Q: A loop leucine on the target sits ringed by side chains from a 64-residue minibinder. The target is a DUF7888 domain-containing protein from Pyricularia oryzae.

Target sequence: MRFSTVAVLAIFGAVQATPIAAPEPVLETAVDAPIEARAILSGGEDFAPAQLEKRLDPITTSIVVAAGSALATKAVDAAVKAVGNAIKGLQNWDKVREEFTKKTVSEMWAKIDKKAYSAAVCYNMDYDAPNIDGKTSVAVKSGLLKTTYDCFFMKAGAQTFKGKGDGGFQNMAAQHDSRCTYDSKAITLTCK

Starting binder: EKNYYYKLENDKGKKINVQIRETIEDGKPVYKLIVLDKDGIPIEAIDDYTLEELLQVIDIVLNE

Folding the sequences together gives this model.
């Protein structure tokens, strides 16, 4: 059952589906910040955990595909596996995702050559990122709840990562130094 | 790929805007559910479902 997704949704029990127009992209300009050497964690706002939580099915993380240099892919693999084990006991889906993104980029950043790379990023929506390494697609899953993050390094040098969706920590985290400046309205990480 | 954009509403009046992305993998449709805010910005992405699984996930998300 494939071509008639619209008709099936309209017939599906207690759900009404009304077609809407494709949304237009929103573009915003980044604001530069002074350069500093210390590590910076960039992303969206922290959300308070939901109060009334249903029981989560067991949490799994799995690497779907990885591409890039051996050093970069090994760093991402190690980070994903360590964080995957650390999040298994969480009972809130928002918290699982926030902890995954934040901890994974932190582990990636801690282990990578900062001369060769200027940022570690995880993002689960569409993006533009022209000069990356170690791109690893990671499925984080609890039963039917599933999202796939691309986790990668931005190579040193001028470039801009542009996320095409929300930048909240459940969707995105980036760890970098002051070579990069994050704009939370535009969802851009601009690196020198 | 094909993208379908809907406002979904359950029988209790809860509404979400979604983008449903259909891709063909090995001759079979695979679906991604993307939840949009009121301004059309993607805020949640849930992916790699059969149509049957997609309908179940929609029910979960819409009744949260």
């Amino acid at each position: 059952m494939r071509f008639s997704t619209v008709a099936v949704l309209a017939i599906f029990g207690a759900v009404q589906a009304t077609p809407i127009a494709a949304p237009e992209p929103v573009l915003e300009t980044a604001v530069d910040a002074p350069i500093e050497a210390r590590a910076i964690l960039s992303g969206g706002e922290d959300f308070a955990p939901a109060q009334l939580e249903k029981r989560l099915d067991p949490i799994t993380t799995s690497i779907v595909v990885a591409a890039g240099s051996a050093l970069a892919t090994k760093a991402v693999d190690a980070a994903v596996k360590a964080v995957g084990n650390a999040i298994k006991g969480l009972q809130n889906w928002d918290k699982v995702r926030e902890e995954f993104t934040k901890k994974t980029v932190s582990e990636m950043w801690a282990k990578i050559d900062k001369k060769a790379y200027s940022a570690a990023v995880c993002y689960n929506m569409d993006y533009d990122a022209p000069n990356i390494d170690g791109k690893t697609s990671v499925a984080v899953k609890s039963g039917l709840l599933k999202t796939t993050y691309d986790c990668f390094f931005m190579k040193a040098g001028a470039q801009t990562f542009k996320g095409k969706g929300d930048g909240g920590f459940q969707n995105m985290a980036a760890q970098h130094d002051s070579r990069c400046t994050y704009d939370s309205k535009a969802i851009t990480l601009t690196c020198k | 790929e094909k993208n379908y954009y809907y406002k979904l509403e359950n029988d209790k009046g809860k509404k979400i805007n979604v983008q449903i992305r259909e891709t063909i993998e090995d001759g079979k449709p695979v679906y991604k559910l993307i939840v949009l805010d009121k301004d059309g910005i993607p805020i949640e992405a849930i992916d790699d479902y059969t149509l049957e699984e997609l309908l179940q996930v929609i029910d979960i998300v819409l009744n949260e």

How does the binder sit?

A: Its helix and the end of strand 4 surround that leucine, target Leu144. Strand 1 pairs with target Gln16 to Ile20, and strand 4 runs along target Lys146 to Thr148. All structures and effects here come from a prediction model and may not reflect real binding. Each mutant is compared with the template, the best design so far.

Q: Binder Asp47 pairs its backbone with target Lys146 and hydrogen-bonds to Thr148. Does p.Asp47Glu bind more tightly or more loosely?

A: More loosely, by prediction, and with no reliable pose. The charge is the same, so the extra methylene may carry the carboxylate past its partner.

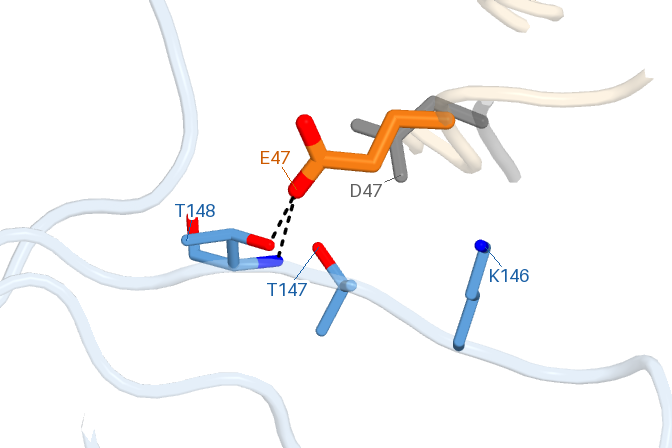
Binder p.Asp47Glu by target Lys146, Thr147 and Thr148, with the old side chain gray, the new one orange and target residues blue. Throughout, dashed lines are the polar contacts of just the one model drawn; the text goes by what most predictions agree on, which may be fewer bonds.

Q: Val57, in the binder's helix, rests on target Leu144. Is p.Val57Lys an upgrade?

A: No, a large predicted downgrade. The binder is no longer placed with confidence. A long, charged side chain probably fits badly where compact valine meets the leucine.

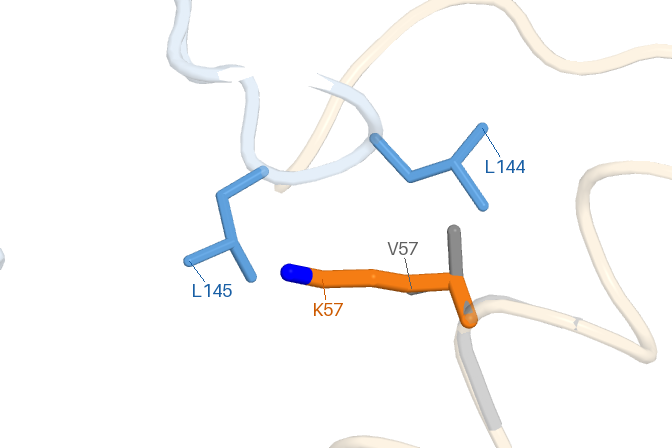
Binder p.Val57Lys, overlaid on the template's pose, by target Leu144 and Leu145.

Q: Is p.Val57Leu, at the same contact, worth pursuing?

A: No, it is predicted to bind far worse, again without a dependable pose. Leucine is nonpolar too, which suggests that valine's size or branching matters.

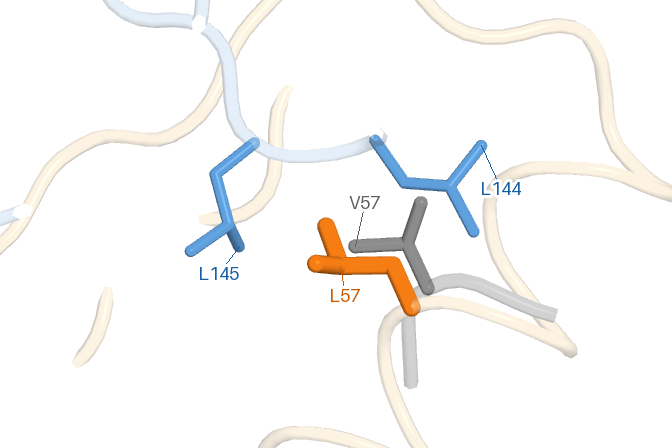
Binder p.Val57Leu by target Leu144 and Leu145.

Q: Tyr5, on binder strand 1, pairs with target Ile20 and lies against Ile20, Ala22 and Pro23. Would p.Tyr5Phe destabilise the complex?

A: No, stability likely stays the same. Phenylalanine keeps those contacts, so the hydroxyl seems dispensable on this nonpolar patch. The template is unchanged.

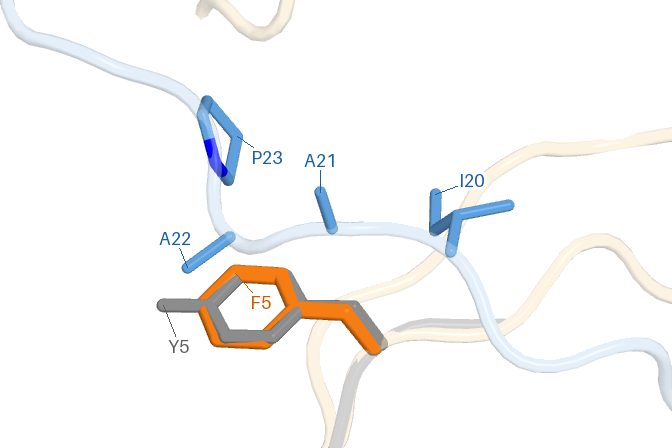
Binder p.Tyr5Phe by target Ile20 to Pro23.

Q: Binder Pro42, in a loop, nestles against target Met125 and Gly165 and forms a backbone hydrogen bond with Asp166. Is p.Pro42Phe tighter or looser?

A: Far looser in the prediction, with its placement uncertain. Proline's small ring restrains the backbone, and phenylalanine may lose both that restraint and the close fit.

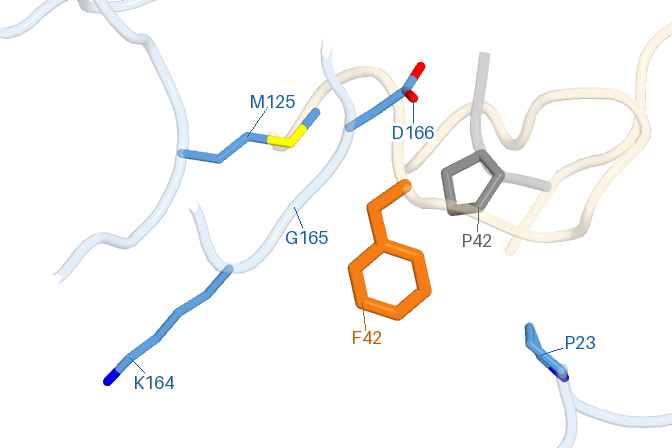
Binder p.Pro42Phe by target Met125, Gly165 and Asp166.

Q: Asp48, on binder strand 4, forms a salt bridge with target Lys146. Is p.Asp48Trp an upgrade?

A: More of a predicted sidegrade, so it is not kept. Trp48 hydrogen-bonds to that lysine through its backbone, and binder Tyr49 now leans on it too. Either these compensate or the salt bridge contributes little.

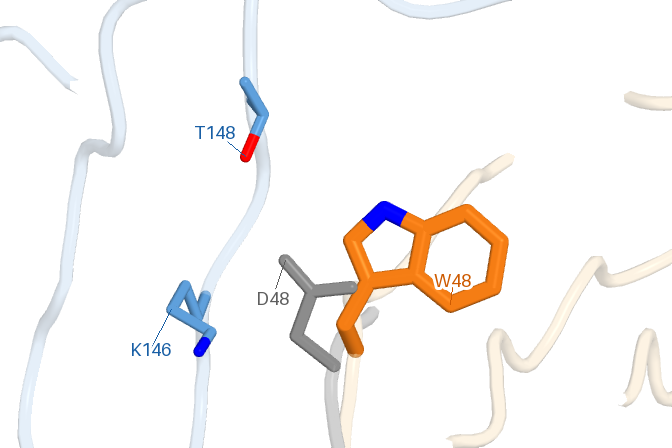
Binder p.Asp48Trp by target Lys146 and Thr148.

Q: Leu8, on binder strand 1, touches target Val15 and Ala17. Is p.Leu8Phe worth pursuing?

A: Not for binding, which is predicted to be unchanged. The ring also reaches target Val8, but binder Asp11 loses its backbone bond to target Ala14. Gains and losses may cancel.

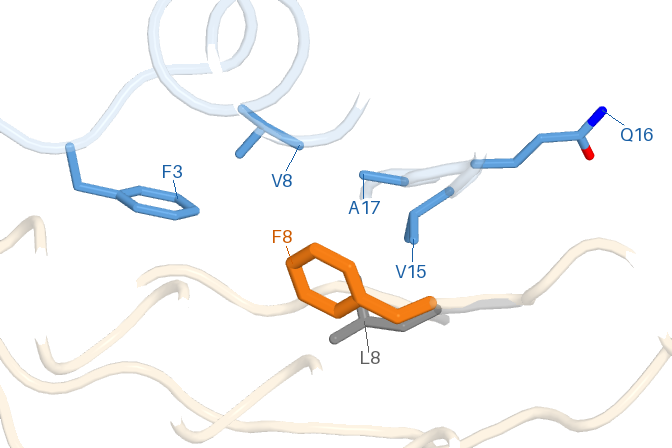
Binder p.Leu8Phe by target Val8, Val15 and Ala17.

Q: Binder Gly40, in a loop, grazes target Pro23, while Ile60 in the helix contacts target Leu144. Would p.Gly40Gln with p.Ile60Trp destabilise the complex?

A: Yes, it is likely destabilised, and no trustworthy pose emerges. The loop may need glycine's flexibility, or tryptophan may crowd the leucine. The two effects cannot be separated.

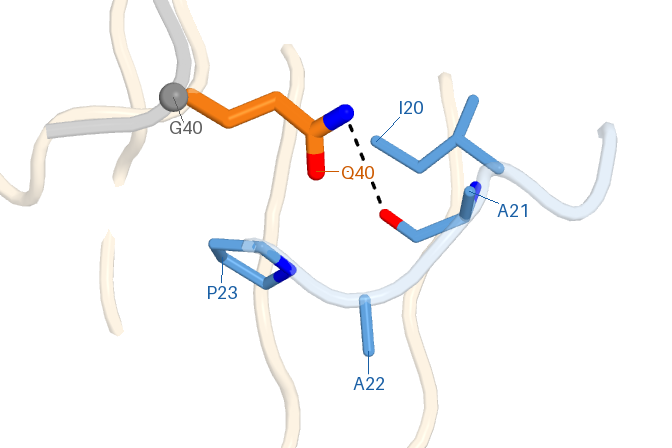
Binder p.Gly40Gln by target Ile20 to Pro23.

Q: Binder Lys7 pairs its backbone with target Thr18, and Pro42 sits against target Met125 and Gly165. Does p.Lys7Thr with p.Pro42Glu tighten or loosen binding?

A: It is predicted to loosen it greatly, leaving the pose unsettled. Threonine can make the same backbone bond, so losing proline is the likelier cause, though neither substitution is tested alone.

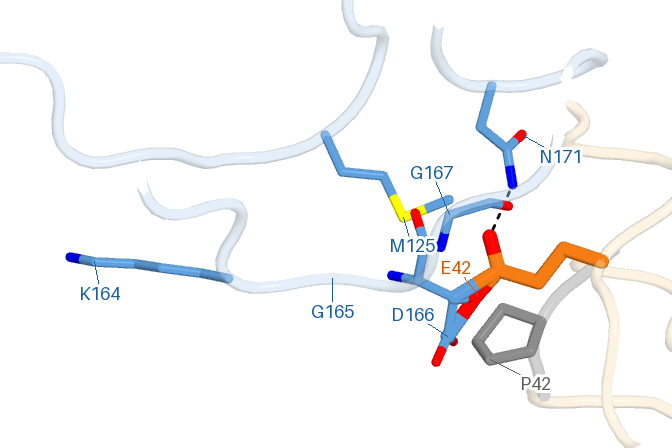
Binder p.Pro42Glu by target Met125, Gly165 and Asp166.

Q: At that same binder proline, is p.Pro42Tyr an upgrade?

A: No, a large computed downgrade, with no firm placement. Every replacement here, aromatic or acidic, is larger than proline and frees the backbone, and either feature could explain the losses.

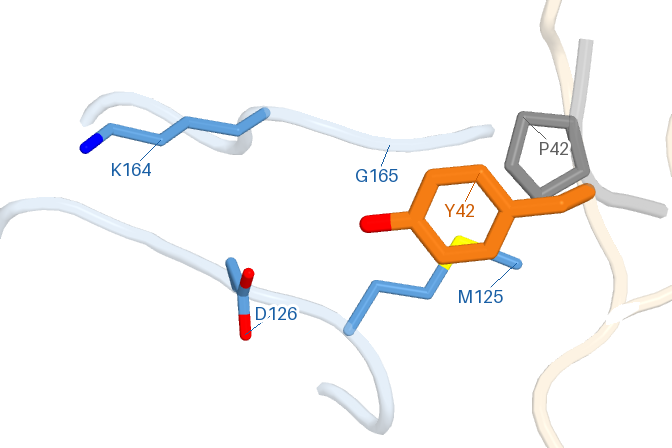
Binder p.Pro42Tyr by target Met125, Asp126 and Gly165.

Q: In the binder's helix, Leu55 meets target Val8 and Phe12, and Val57 meets target Leu144. Is p.Leu55Ala with p.Val57Lys worth pursuing?

A: No, predicted binding is far worse and the pose is unreliable. The lysine alone already causes a large loss, so this says little about the alanine.

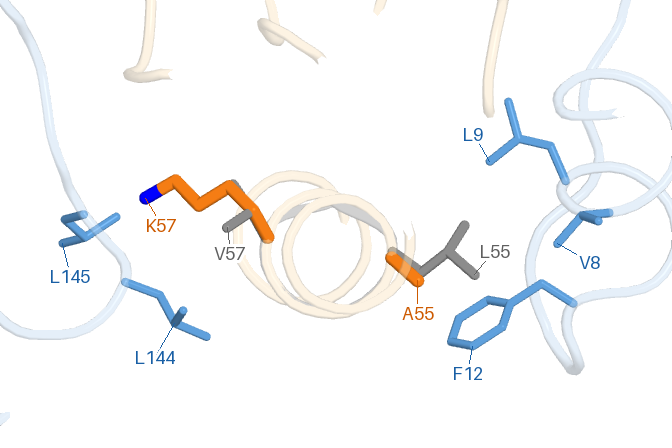
Binder p.Leu55Ala and p.Val57Lys, overlaid on the template's pose, by target Val8, Phe12 and Leu144.

Q: Glu64, the binder's last residue, just brushes target Lys54. Would p.Glu64Lys destabilise the complex?

A: No, it is likely stabilised, and this mutant becomes the template. Lys64 has no lasting target contact. Elsewhere, binder Tyr4 meets target Ser4, and binder Asp47 gains contacts with target Thr147 and the Thr148 backbone. Similar Asp47 gains appear in neutral mutants, so the contacts do not explain the result.

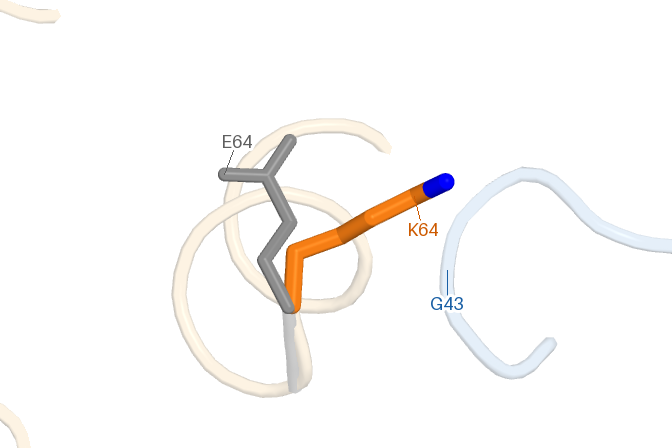
Binder p.Glu64Lys near target Gly43, with the old binder overlaid on the new pose.

Q: In this template, Leu51 of the binder's helix touches target Val6. Is p.Leu51Lys tighter or looser?

A: Neither; it is predicted to bind about as well, and is not kept. The pose shifts, Lys51 finds no steady partner, and binder Tyr4 leaves target Ser4. Those contacts appear to matter little.

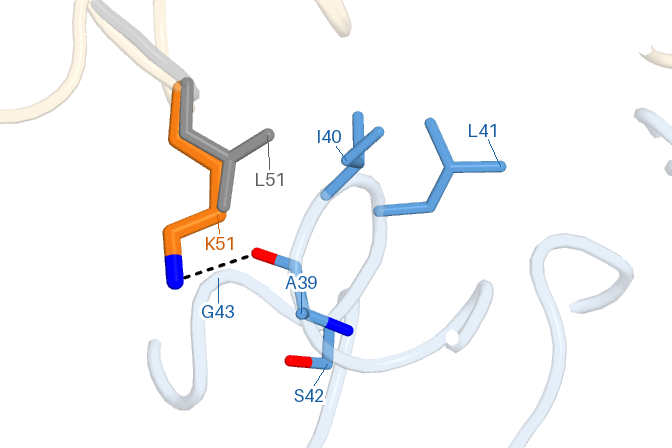
Binder p.Leu51Lys near target Ala39 to Gly43, with the old binder overlaid on the new pose.

Q: Ile46, on binder strand 4, lies against target Leu145. Is p.Ile46Phe an upgrade?

A: Yes, a large predicted upgrade, and the new template. Phe46 keeps the Leu145 contact and reaches target Trp93, while binder Asp47 trades a hydrogen bond to target Thr148 for one to Thr147. The broad ring probably covers this nonpolar surface better.

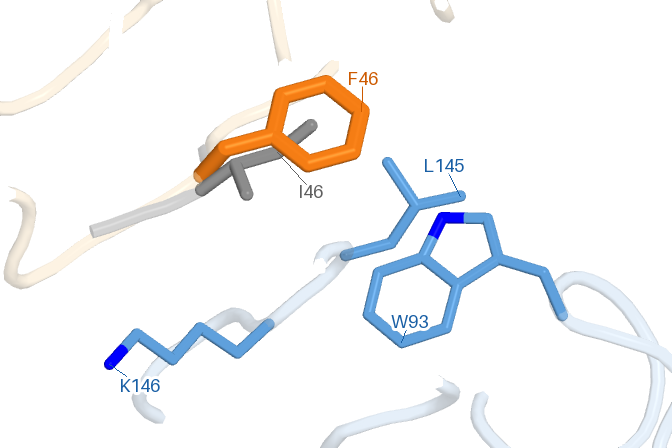
Binder p.Ile46Phe by target Trp93, Leu145 and Lys146.

Q: Glu9, on binder strand 1, pairs its backbone with target Gln16. Is p.Glu9Thr worth pursuing?

A: Not for binding; the prediction is about level, and the template stays. The pairing survives, as it needs no particular side chain. Binder Phe46 loses touch with target Trp93 at no evident cost, so that contact may not be the source of its benefit.

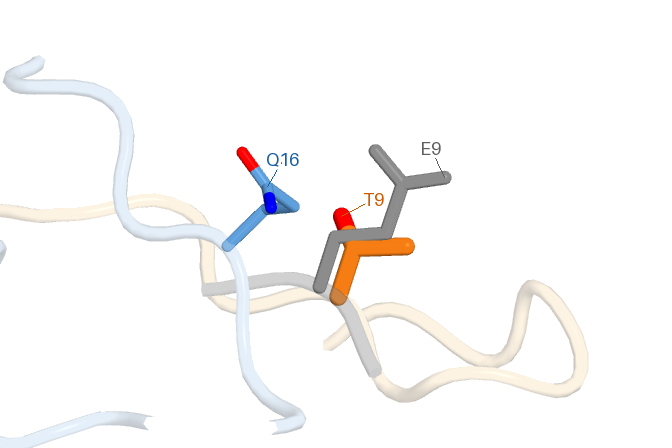
Binder p.Glu9Thr by target Gln16.

Q: Ala45, on binder strand 4, touches target Met125 and hydrogen-bonds through its backbone to Thr147. Binder Asp59, in the helix, has no steady partner. Would p.Ala45Val with p.Asp59Gln destabilise the complex?

A: No, it is likely stabilised, and both enter the template. Val45 keeps alanine's contacts, Gln59 settles against target Phe12, and binder Asp47 switches its bond back to target Thr148. Valine suits a strand, and neutral glutamine may suit an aromatic neighbour, but neither can be credited alone.

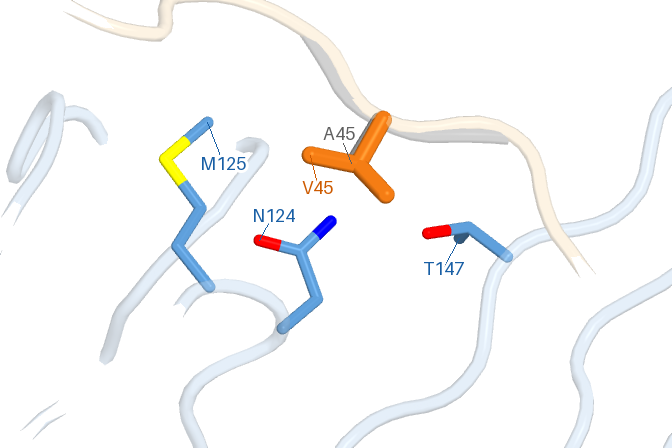
Binder p.Ala45Val by target Asn124, Met125 and Thr147.

Q: Binder Val57 still rests on target Leu144. Does p.Val57Glu bind more tightly or more loosely?

A: Far more loosely, by prediction, with no convincing pose. Positive, negative and larger nonpolar side chains all fare badly here, which points to a space suited to valine, whether against the target or within the binder's own fold.

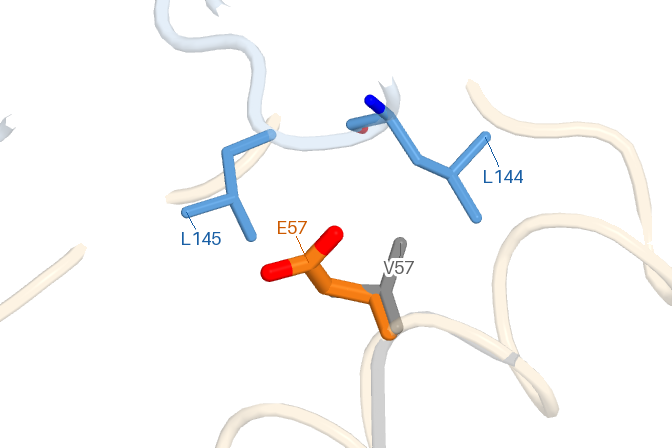
Binder p.Val57Glu, overlaid on the template's pose, by target Leu144 and Leu145.

Q: Leu54, in the binder's helix, contacts target Phe3. Is p.Leu54Ile an upgrade?

A: No, a predicted sidegrade, and it is not kept. Ile54 has no persistent target contact, and binder Pro29 parts from target Arg2. These contacts with the target's N-terminus seem to add little.

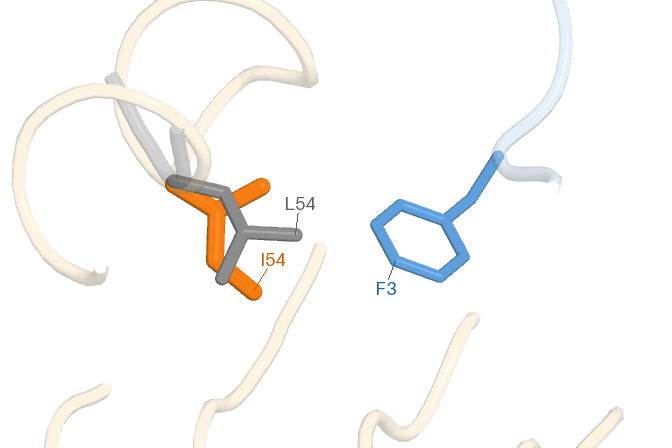
Binder p.Leu54Ile by target Phe3.

Q: Which design is best overall?

A: The one carrying p.Ala45Val, p.Ile46Phe, p.Asp59Gln and p.Glu64Lys. It is predicted to bind far better than the starting binder, with a confidently modelled interface.

Final binder: EKNYYYKLENDKGKKINVQIRETIEDGKPVYKLIVLDKDGIPIEVFDDYTLEELLQVIQIVLNK

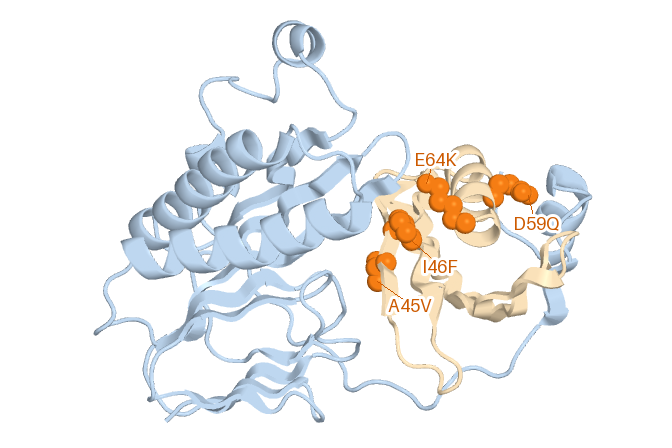
The final complex, with the target pale blue, the binder pale orange and side chains that differ from the start as orange spheres.

Q: What does this target want from a binder?

A: The predictions favor backbone pairing along target Gln16 to Ile20 and at Lys146, supported by well-fitted side chains. On the binder, that means compact Val57 against target Leu144, rigid Pro42 against target Met125 and Gly165, and short Asp47 by target Thr147 and Thr148. Aromatic Phe46 over target Leu145 gives the largest predicted gain. Val45 and Gln59 are favored as a pair, and Lys64 for reasons that remain unclear.

Binder positions 5, 8, 9, 48, 51 and 54 tolerate the substitutions tried, without benefit. The predictions argue against longer or charged side chains at 57, replacing the proline at 42, lengthening the acid at 47, and enlarging 40 and 60 together.